Shaping a minibinder for an archaeal phosphotyrosine protein phosphatase

A tryptophan sits on a loop of this archaeal phosphotyrosine protein phosphatase, right beside a tyrosine. Together with a second tryptophan and tyrosine on a nearby helix, it gives our 83-residue minibinder a markedly aromatic surface to cover. Every structure and binding effect described here is computed, not measured.

The target sequence: MKKKNVLFVCTGNINRSKTAEELFKEWERLKVKSAGIYWAAKTPLSRELIDWADIIFVMEELHNNYIANWFPDALGKVVILGIEDVYITNDPRLITILKKNVIPYLKRLLKK

The starting binder: SLLEEEIKVLEEMKEAVKKGEMTKKELYWELLIMTHTIIRKVKPKEEDKKEARRILDEVQKAKSKEELVKLIERYMRLLDKMQ

Folding the sequences together gives this model.
């Protein structure tokens, strides 16, 4: 069965997008990666990652605006989660929000 | 601290601009991202937010690497003042 490529994007790729990656990489039908838009991010967002992704989850409007400026062709596959930069990695509250907001999109993606 | 870490990143960006490894447009976006983070986490005075925005405007107007370097240094002084 063909796996779907999921990319999570935040600013520094430390807390929010890394937590999301670790959480959803356990799903057998997904390949999951994460990146940051900041120059000093642990894994910087790139054309390669943009093209690899079937769906792109961004945490905030700032991340969407970055993609609009540098990778406008990808906007059709971007979902804005609206998750503020107030959580540490693996915070249970962050995990709950991610599950609530991401899983519905993943279910639709995997039905195809 | 966050401010100390961001000042170190600004030093790296300054060297990148001097070497021609960072364009004006790239610098603008990195400072925009940094400003967003600082406003959220440091919650600086309104006057300091205005200064950050003025620096961003000046980056867009800059005509040389030397001007960009001076604007990075101005941003560094702004962050020092917040500590």
């Amino acid at each position: 069965m063909k796996k779907k490529n999921v990319l999570f994007v935040c600013t520094g790729n430390i807390n929010r997008s890394k937590t999301a990656e670790e959480l959803f990489k356990e799903w057998e039908r997904l390949k999951v990666k994460s990146a940051g838009i900041y120059w000093a991010a642990k894994t910087p967002l790139s054309r390669e990652l943009i093209d690899w992704a079937d769906i792109i989850f961004v945490m905030e409007e700032l991340h969407n605006n970055y993609i609009a400026n540098w990778f406008p062709d990808a906007l059709g596959k971007v979902v804005i989660l609206g998750i503020e930069d107030v959580y540490i990695t693996n915070d249970p509250r962050l995990i709950t929000i991610l599950k609530k907001n991401v899983i519905p999109y993943l279910k639709r993606l995997l039905k195809k | 601290s966050l401010l100390e870490e961001e000042i170190k990143v600004l030093e790296e960006m300054k060297e990148a601009v001097k070497k021609g490894e960072m364009t004006k447009k790239e610098l603008y976006w990195e400072l925009l991202i940094m400003t967003h983070t600082i406003i959220r986490k440091v919650k600086p005075k309104e006057e300091d937010k205005k200064e950050a925005r003025r620096i961003l405007d000046e980056v867009q107007k800059a005509k040389s690497k030397e001007e960009l370097v001076k604007l990075i240094e101005r941003y560094m002084r702004l962050l020092d003042k917040m500590q």

The binder's first helix meets the target's Tyr38 and Trp39. Its second helix touches the same loop, the helix bearing Tyr66 and Trp70, and the acidic residues Glu60 and Asp85. Each round makes one substitution in the parent, the best design so far.

Round 1 changes glutamate 6 to leucine in the first helix, and the modelled interface deteriorates. Glu6 hydrogen-bonds to the target's Tyr38, which a leucine side chain cannot do. That loss may matter, but the variant has no reliable pose to confirm it.

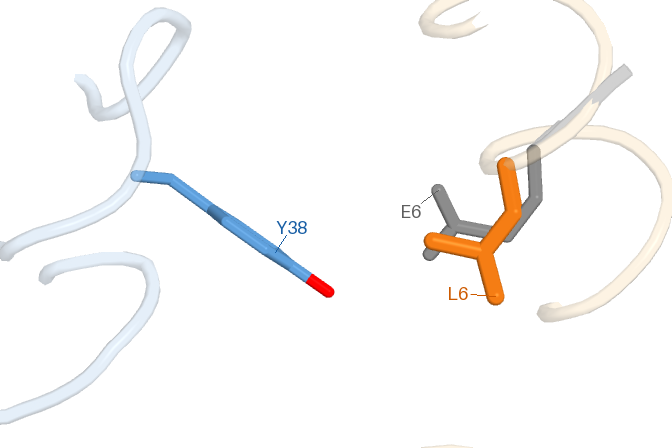
Glutamate 6 to leucine beside the target's Tyr38, with the old side chain gray, the new one orange and target residues blue. In every panel, a dashed line is a polar contact in that particular model; the description keeps to bonds found in a majority of the models.

With isoleucine 38 to valine, in the second helix, the design is predicted to bind worse. The binder's Ile38 has no consistent contact with the target, and the variant's placement is uncertain, so contacts do not explain this result.

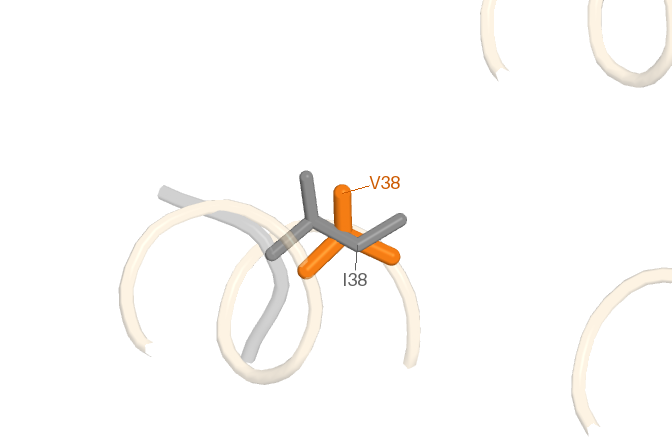
Isoleucine 38 to valine, with no target residue near enough to draw.

Round 3 takes arginine 40 to glutamate, further along that helix, and predicted binding stays about level. The salt bridge to the target's Glu60 gives way to a negative charge near both Glu60 and Asp85. New contacts may compensate: Glu40 rests against Asp85 and hydrogen-bonds to its backbone, while the binder's His36 gains a hydrogen bond to Glu60.

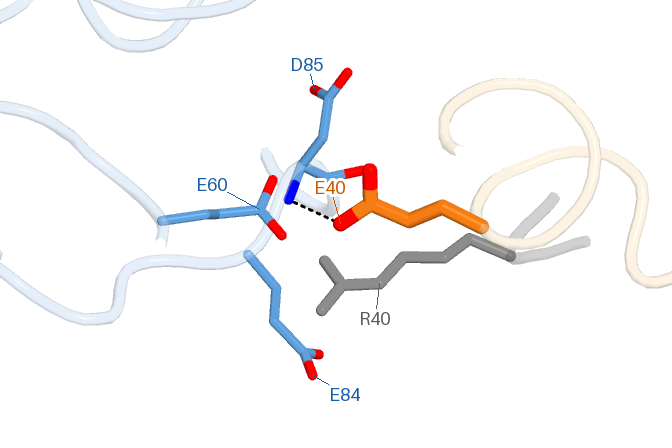
Arginine 40 to glutamate, with the target's Glu60, Glu84 and Asp85.

Isoleucine 33 to tyrosine, in the second helix, makes the modelled interface deteriorate. Ile33 nestles among the target's Ile37, Tyr38 and Tyr66. The variant finds no convincing pose, perhaps because a large ring fits poorly there.

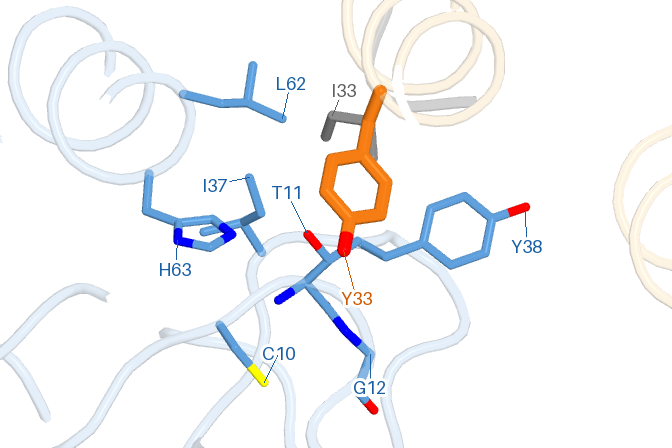
Isoleucine 33 to tyrosine, overlaid on the parent's pose, with target residues including Ile37, Tyr38 and Leu62.

Next comes lysine 25 to asparagine, early in the second helix, and this variant is predicted to bind worse. Lys25 lies against the target's Trp70. A short, neutral side chain plausibly serves that ring less well, though the new pose is too uncertain to tell.

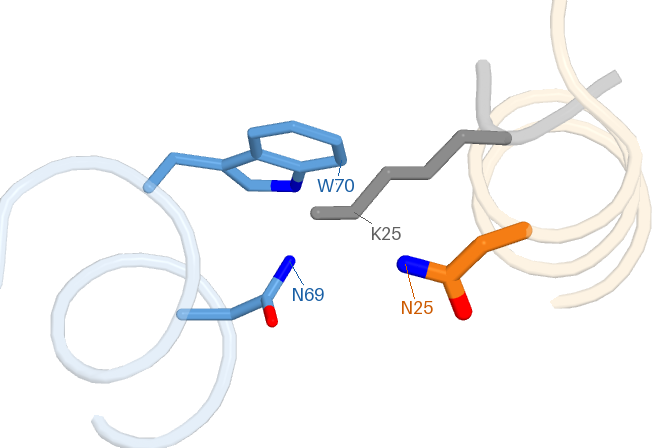
Lysine 25 to asparagine, with the target's Asn69 and Trp70.

In round 6, isoleucine 33 to methionine, the modelled interface deteriorates. No dependable pose emerges to replace the parent's packing against the target's Ile37, Tyr38 and Tyr66. Methionine is also hydrophobic, so this result and the tyrosine one suggest that isoleucine's compact, branched shape matters.

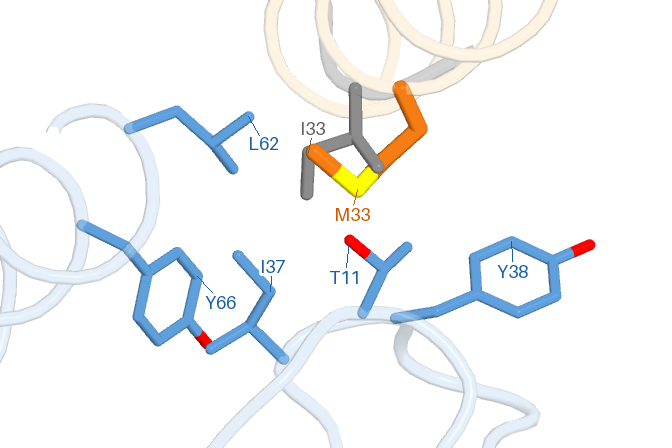
Isoleucine 33 to methionine, with target residues including Ile37, Tyr38 and Tyr66.

Round 7 changes glutamate 30 to glutamine in the second helix, and the design is predicted to bind far better. Glu30 touches the target's Trp39 and hydrogen-bonds to its backbone. Gln30 keeps both contacts, adds a hydrogen bond to the backbone of Ile37, and packs against Tyr38.

The likely reason is that an amide can donate as well as accept hydrogen bonds, matching both kinds of backbone group without burying a charge. The gain comes even though the binder's Glu6 loses its bond to Tyr38 and its Lys41 loses a salt bridge to Asp85. This variant becomes the parent.

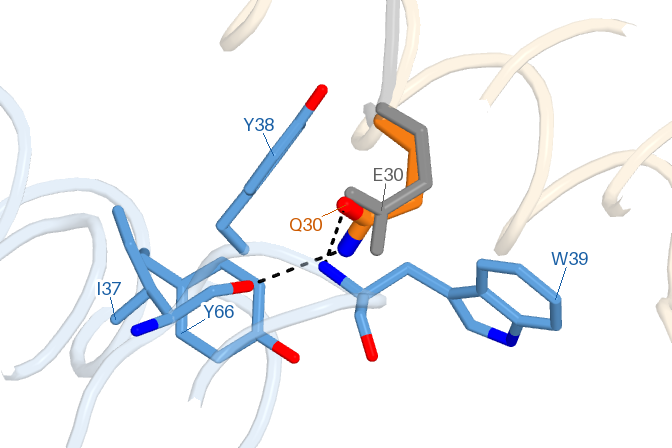
Glutamate 30 to glutamine, with the target's Ile37, Tyr38, Trp39 and Tyr66.

On changing glutamine 30 to tryptophan, the modelled interface deteriorates sharply. The variant cannot be placed with confidence. A bulky indole probably cannot reproduce the amide's paired bonds to the target's backbone at Ile37 and Trp39.

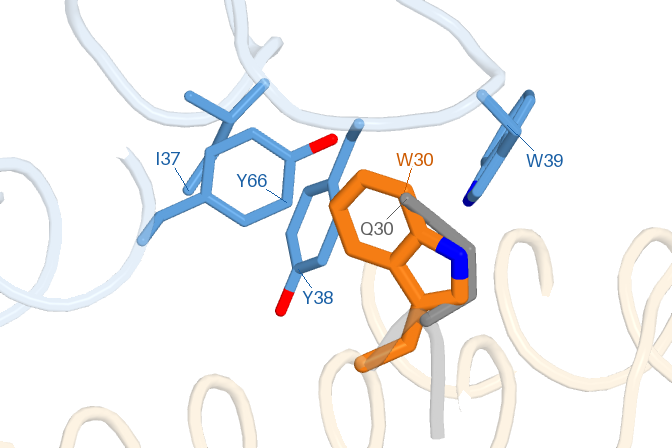
Glutamine 30 to tryptophan, with the target's Ile37, Tyr38, Trp39 and Tyr66.

Valine 9 to threonine, in the first helix, leaves predicted binding much the same. In this parent Val9 touches the target's Tyr38 and Ala40, whereas Thr9 touches Tyr38 and Trp39. Their similar shapes may explain the tolerance.

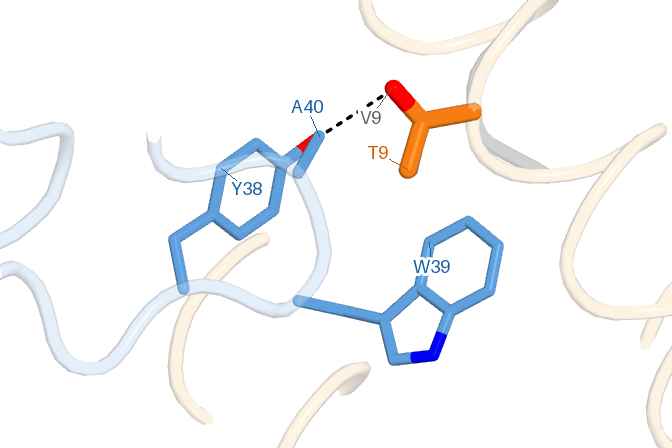
Valine 9 to threonine, with the target's Tyr38, Trp39 and Ala40.

Round 10 takes lysine 25 to arginine, and the modelled interface holds steady. Arg25 stays against the target's Trp70 and adds hydrogen bonds to the side chain and backbone of Asn69, while the binder's Ala16 reaches Trp39. These extras bring no clear gain. Read alongside asparagine, the result suggests that a long, positive side chain is what counts here.

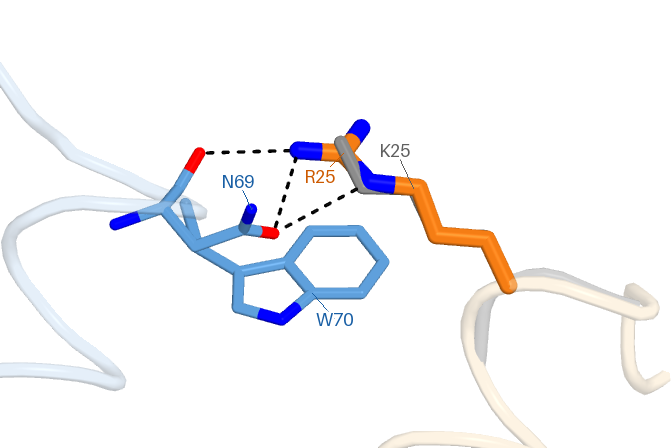
Lysine 25 to arginine, with the target's Asn69 and Trp70.

With tryptophan 29 to leucine, in the second helix, the design is predicted to bind far worse. Trp29 spreads across the target's Asn65, Tyr66, Asn69 and Trp70. Leucine keeps the last three but loses Asn65, and new contacts from the binder's Ala16, Lys25 and Ile33 do not make up the difference. The broad, flat indole seems hard to replace.

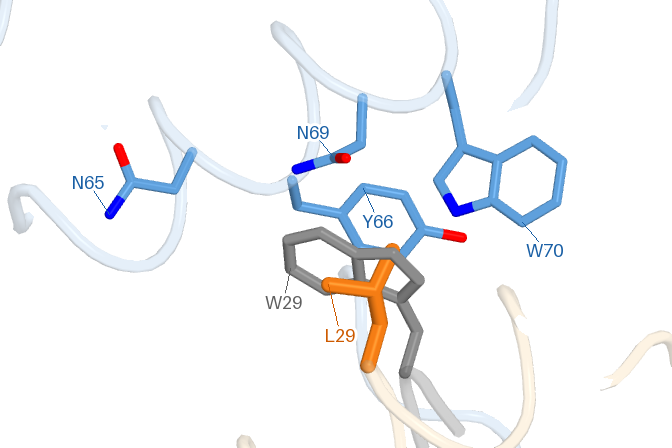
Tryptophan 29 to leucine, with the target's Asn65, Tyr66, Asn69 and Trp70.

Glutamate 26 to arginine, also in the second helix, makes little difference to predicted binding. Glu26 leans on the target's Trp70, and Arg26 reaches Trp39 as well. Elsewhere on the binder, Glu6 and Lys41 recover their polar contacts, and Ala16 replaces Glu12 against Trp39, all without net benefit.

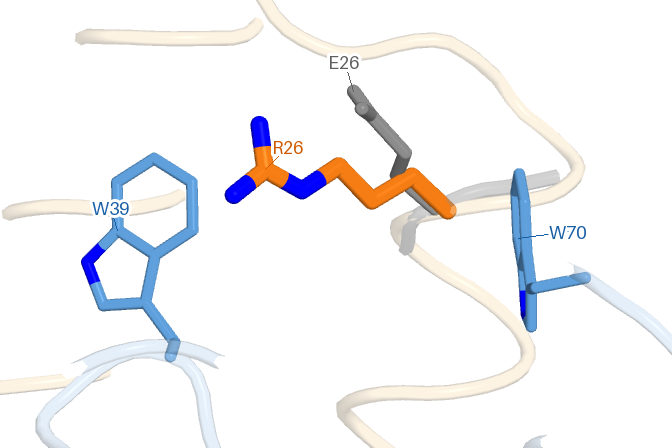
Glutamate 26 to arginine, with the target's Trp39 and Trp70.

After glutamate 26 to aspartate, the modelled interface is about as good as the parent's. The shorter side chain only grazes the target's Trp70, and the binder's Ala16 again replaces Glu12 against Trp39. Close packing from position 26 appears dispensable.

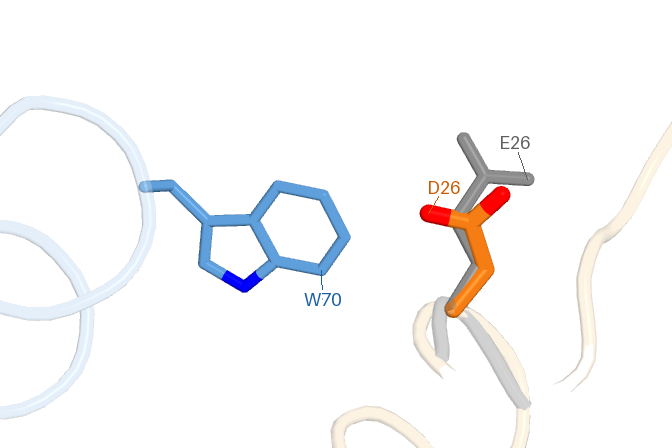
Glutamate 26 to aspartate, with the target's Trp70.

Round 14, glutamate 26 to glutamine, leaves predicted binding essentially unchanged. Gln26 keeps the contact with the target's Trp70, and the binder's Ala16 picks up Trp39. Negative, positive and neutral side chains fare alike here, and the parent keeps Glu26.

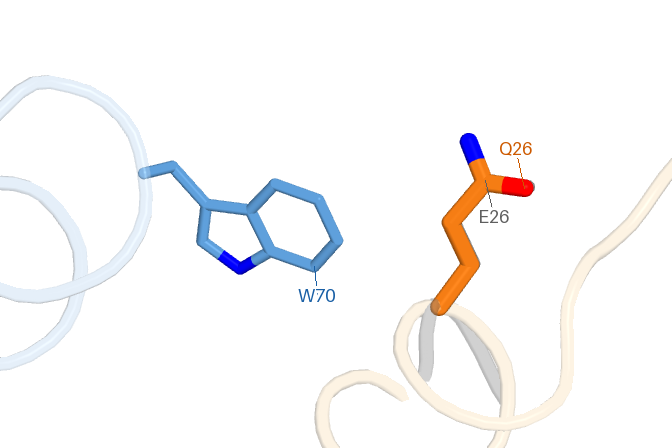
Glutamate 26 to glutamine, with the target's Trp70.

When the substitution is tryptophan 29 to threonine, the modelled interface deteriorates greatly. Thr29 touches the target's Tyr66 and Trp70 and even hydrogen-bonds to the latter, but it gives up Asn65 and Asn69. As with leucine, reduced coverage of the target helix is the likely cost.

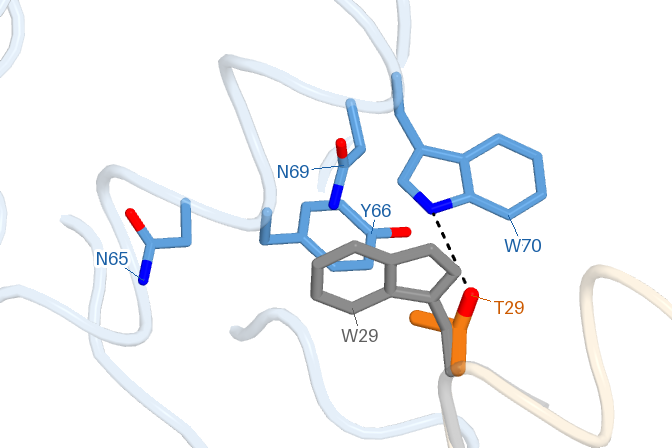
Tryptophan 29 to threonine, with the target's Asn65, Tyr66, Asn69 and Trp70.

Histidine 36 to tyrosine, in the second helix, gives a design predicted to bind about as well as the parent. Both rings rest on the target's Leu62. Tyrosine also touches and hydrogen-bonds to Glu60, with no evident advantage.

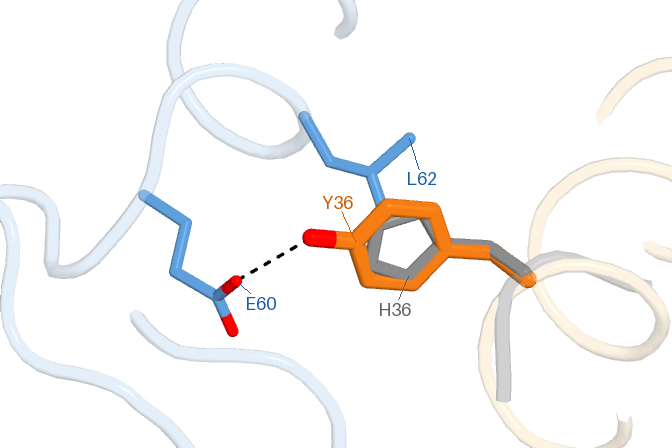
Histidine 36 to tyrosine, with the target's Glu60 and Leu62.

Round 17 changes histidine 36 to leucine, and the variant is predicted to bind worse. Leucine still meets the target's Leu62, so the contacts alone give no explanation. Since histidine and tyrosine both serve, a flat ring or a polar group near Glu60 may be preferred.

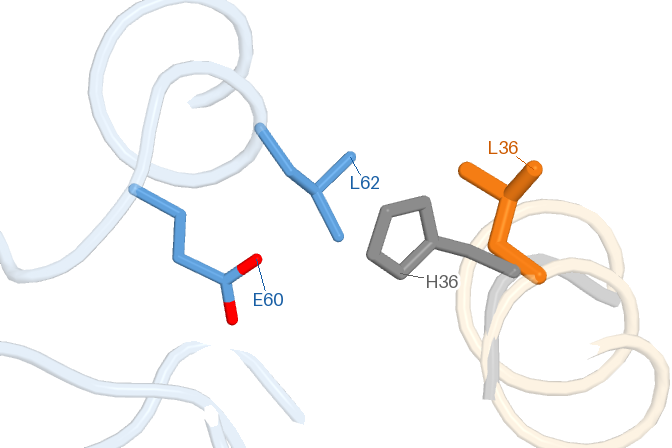
Histidine 36 to leucine, with the target's Glu60 and Leu62.

With arginine 40 to lysine, the modelled interface neither improves nor deteriorates appreciably. In this parent Arg40 forms a salt bridge with the target's Glu60 but also lies near its positively charged Arg16. Lysine keeps the bridge without that close approach, which apparently is not enough to help.

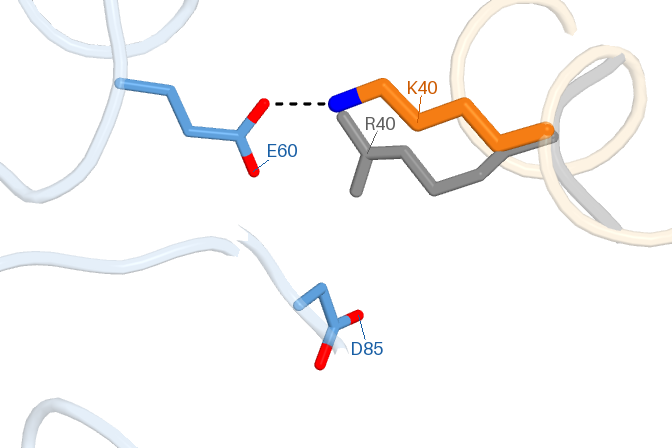
Arginine 40 to lysine, with the target's Glu60 and Asp85.

Round 19 takes arginine 40 to asparagine, and the modelled interface improves. Asn40 makes no lasting target contact, shedding both the Glu60 salt bridge and the proximity to Arg16. Other binder residues gain: His36 hydrogen-bonds to Glu60, Lys41 pairs with Asp85, and Glu6 bonds to Tyr38.

Each of those contacts has appeared in an earlier round without a gain, so none can take sole credit. Perhaps a small, neutral residue suits this patch of mixed charges better than arginine, lysine or glutamate, leaving its neighbors free to pair up. The substitution is kept.

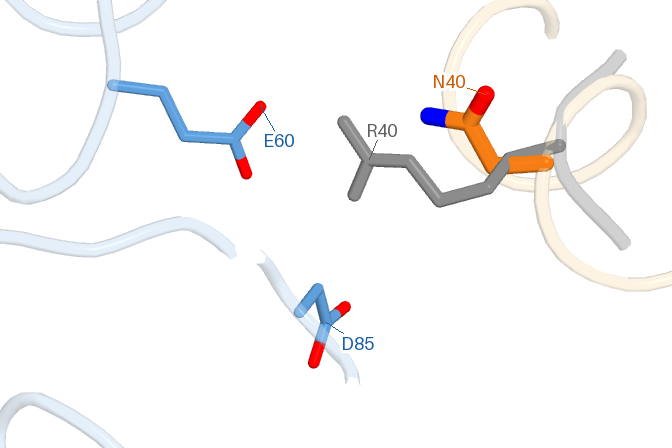
Arginine 40 to asparagine, with the target's Glu60 and Asp85.

The best design overall carries glutamate 30 to glutamine and arginine 40 to asparagine. It is predicted to bind far better than the starting binder, and its interface is modelled with confidence.

Its sequence: SLLEEEIKVLEEMKEAVKKGEMTKKELYWQLLIMTHTIINKVKPKEEDKKEARRILDEVQKAKSKEELVKLIERYMRLLDKMQ

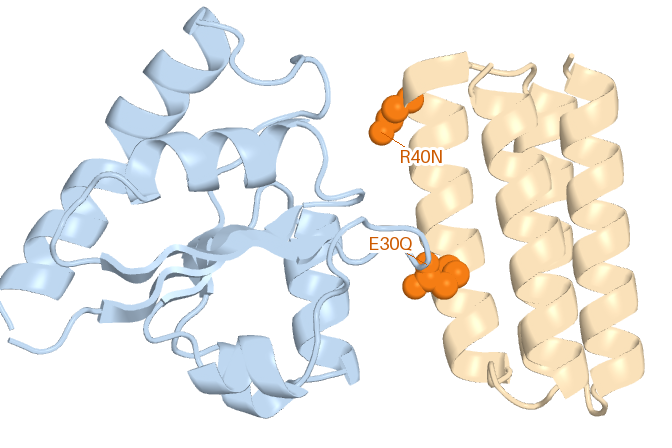
The whole final complex, with the target pale blue, the binder pale orange and the substituted side chains, Gln30 and Asn40, as orange spheres.

For this target, the predictions favor an interface built around three binder positions. Position 29 wants a broad tryptophan ring across the target helix from Asn65 to Trp70. Position 30 wants glutamine's neutral amide against the backbone of the target's Ile37 and Trp39, and position 33 wants a compact isoleucine among Ile37, Tyr38 and Tyr66.

Around that core, they favor a long, positive side chain at 25 against the target's Trp70, a polar ring at 36 beside Leu62 and Glu60, glutamate at 6 near Tyr38, and a small, neutral asparagine at 40. Position 26 is forgiving, and position 9 accepts threonine. The models argue against shrinking the binder's Trp29, Lys25 or Ile38, putting large rings at 30 or 33, using methionine at 33, or placing leucine at 6 or 36. They also caution that an extra hydrogen bond or salt bridge at the edge of this site need not improve predicted binding.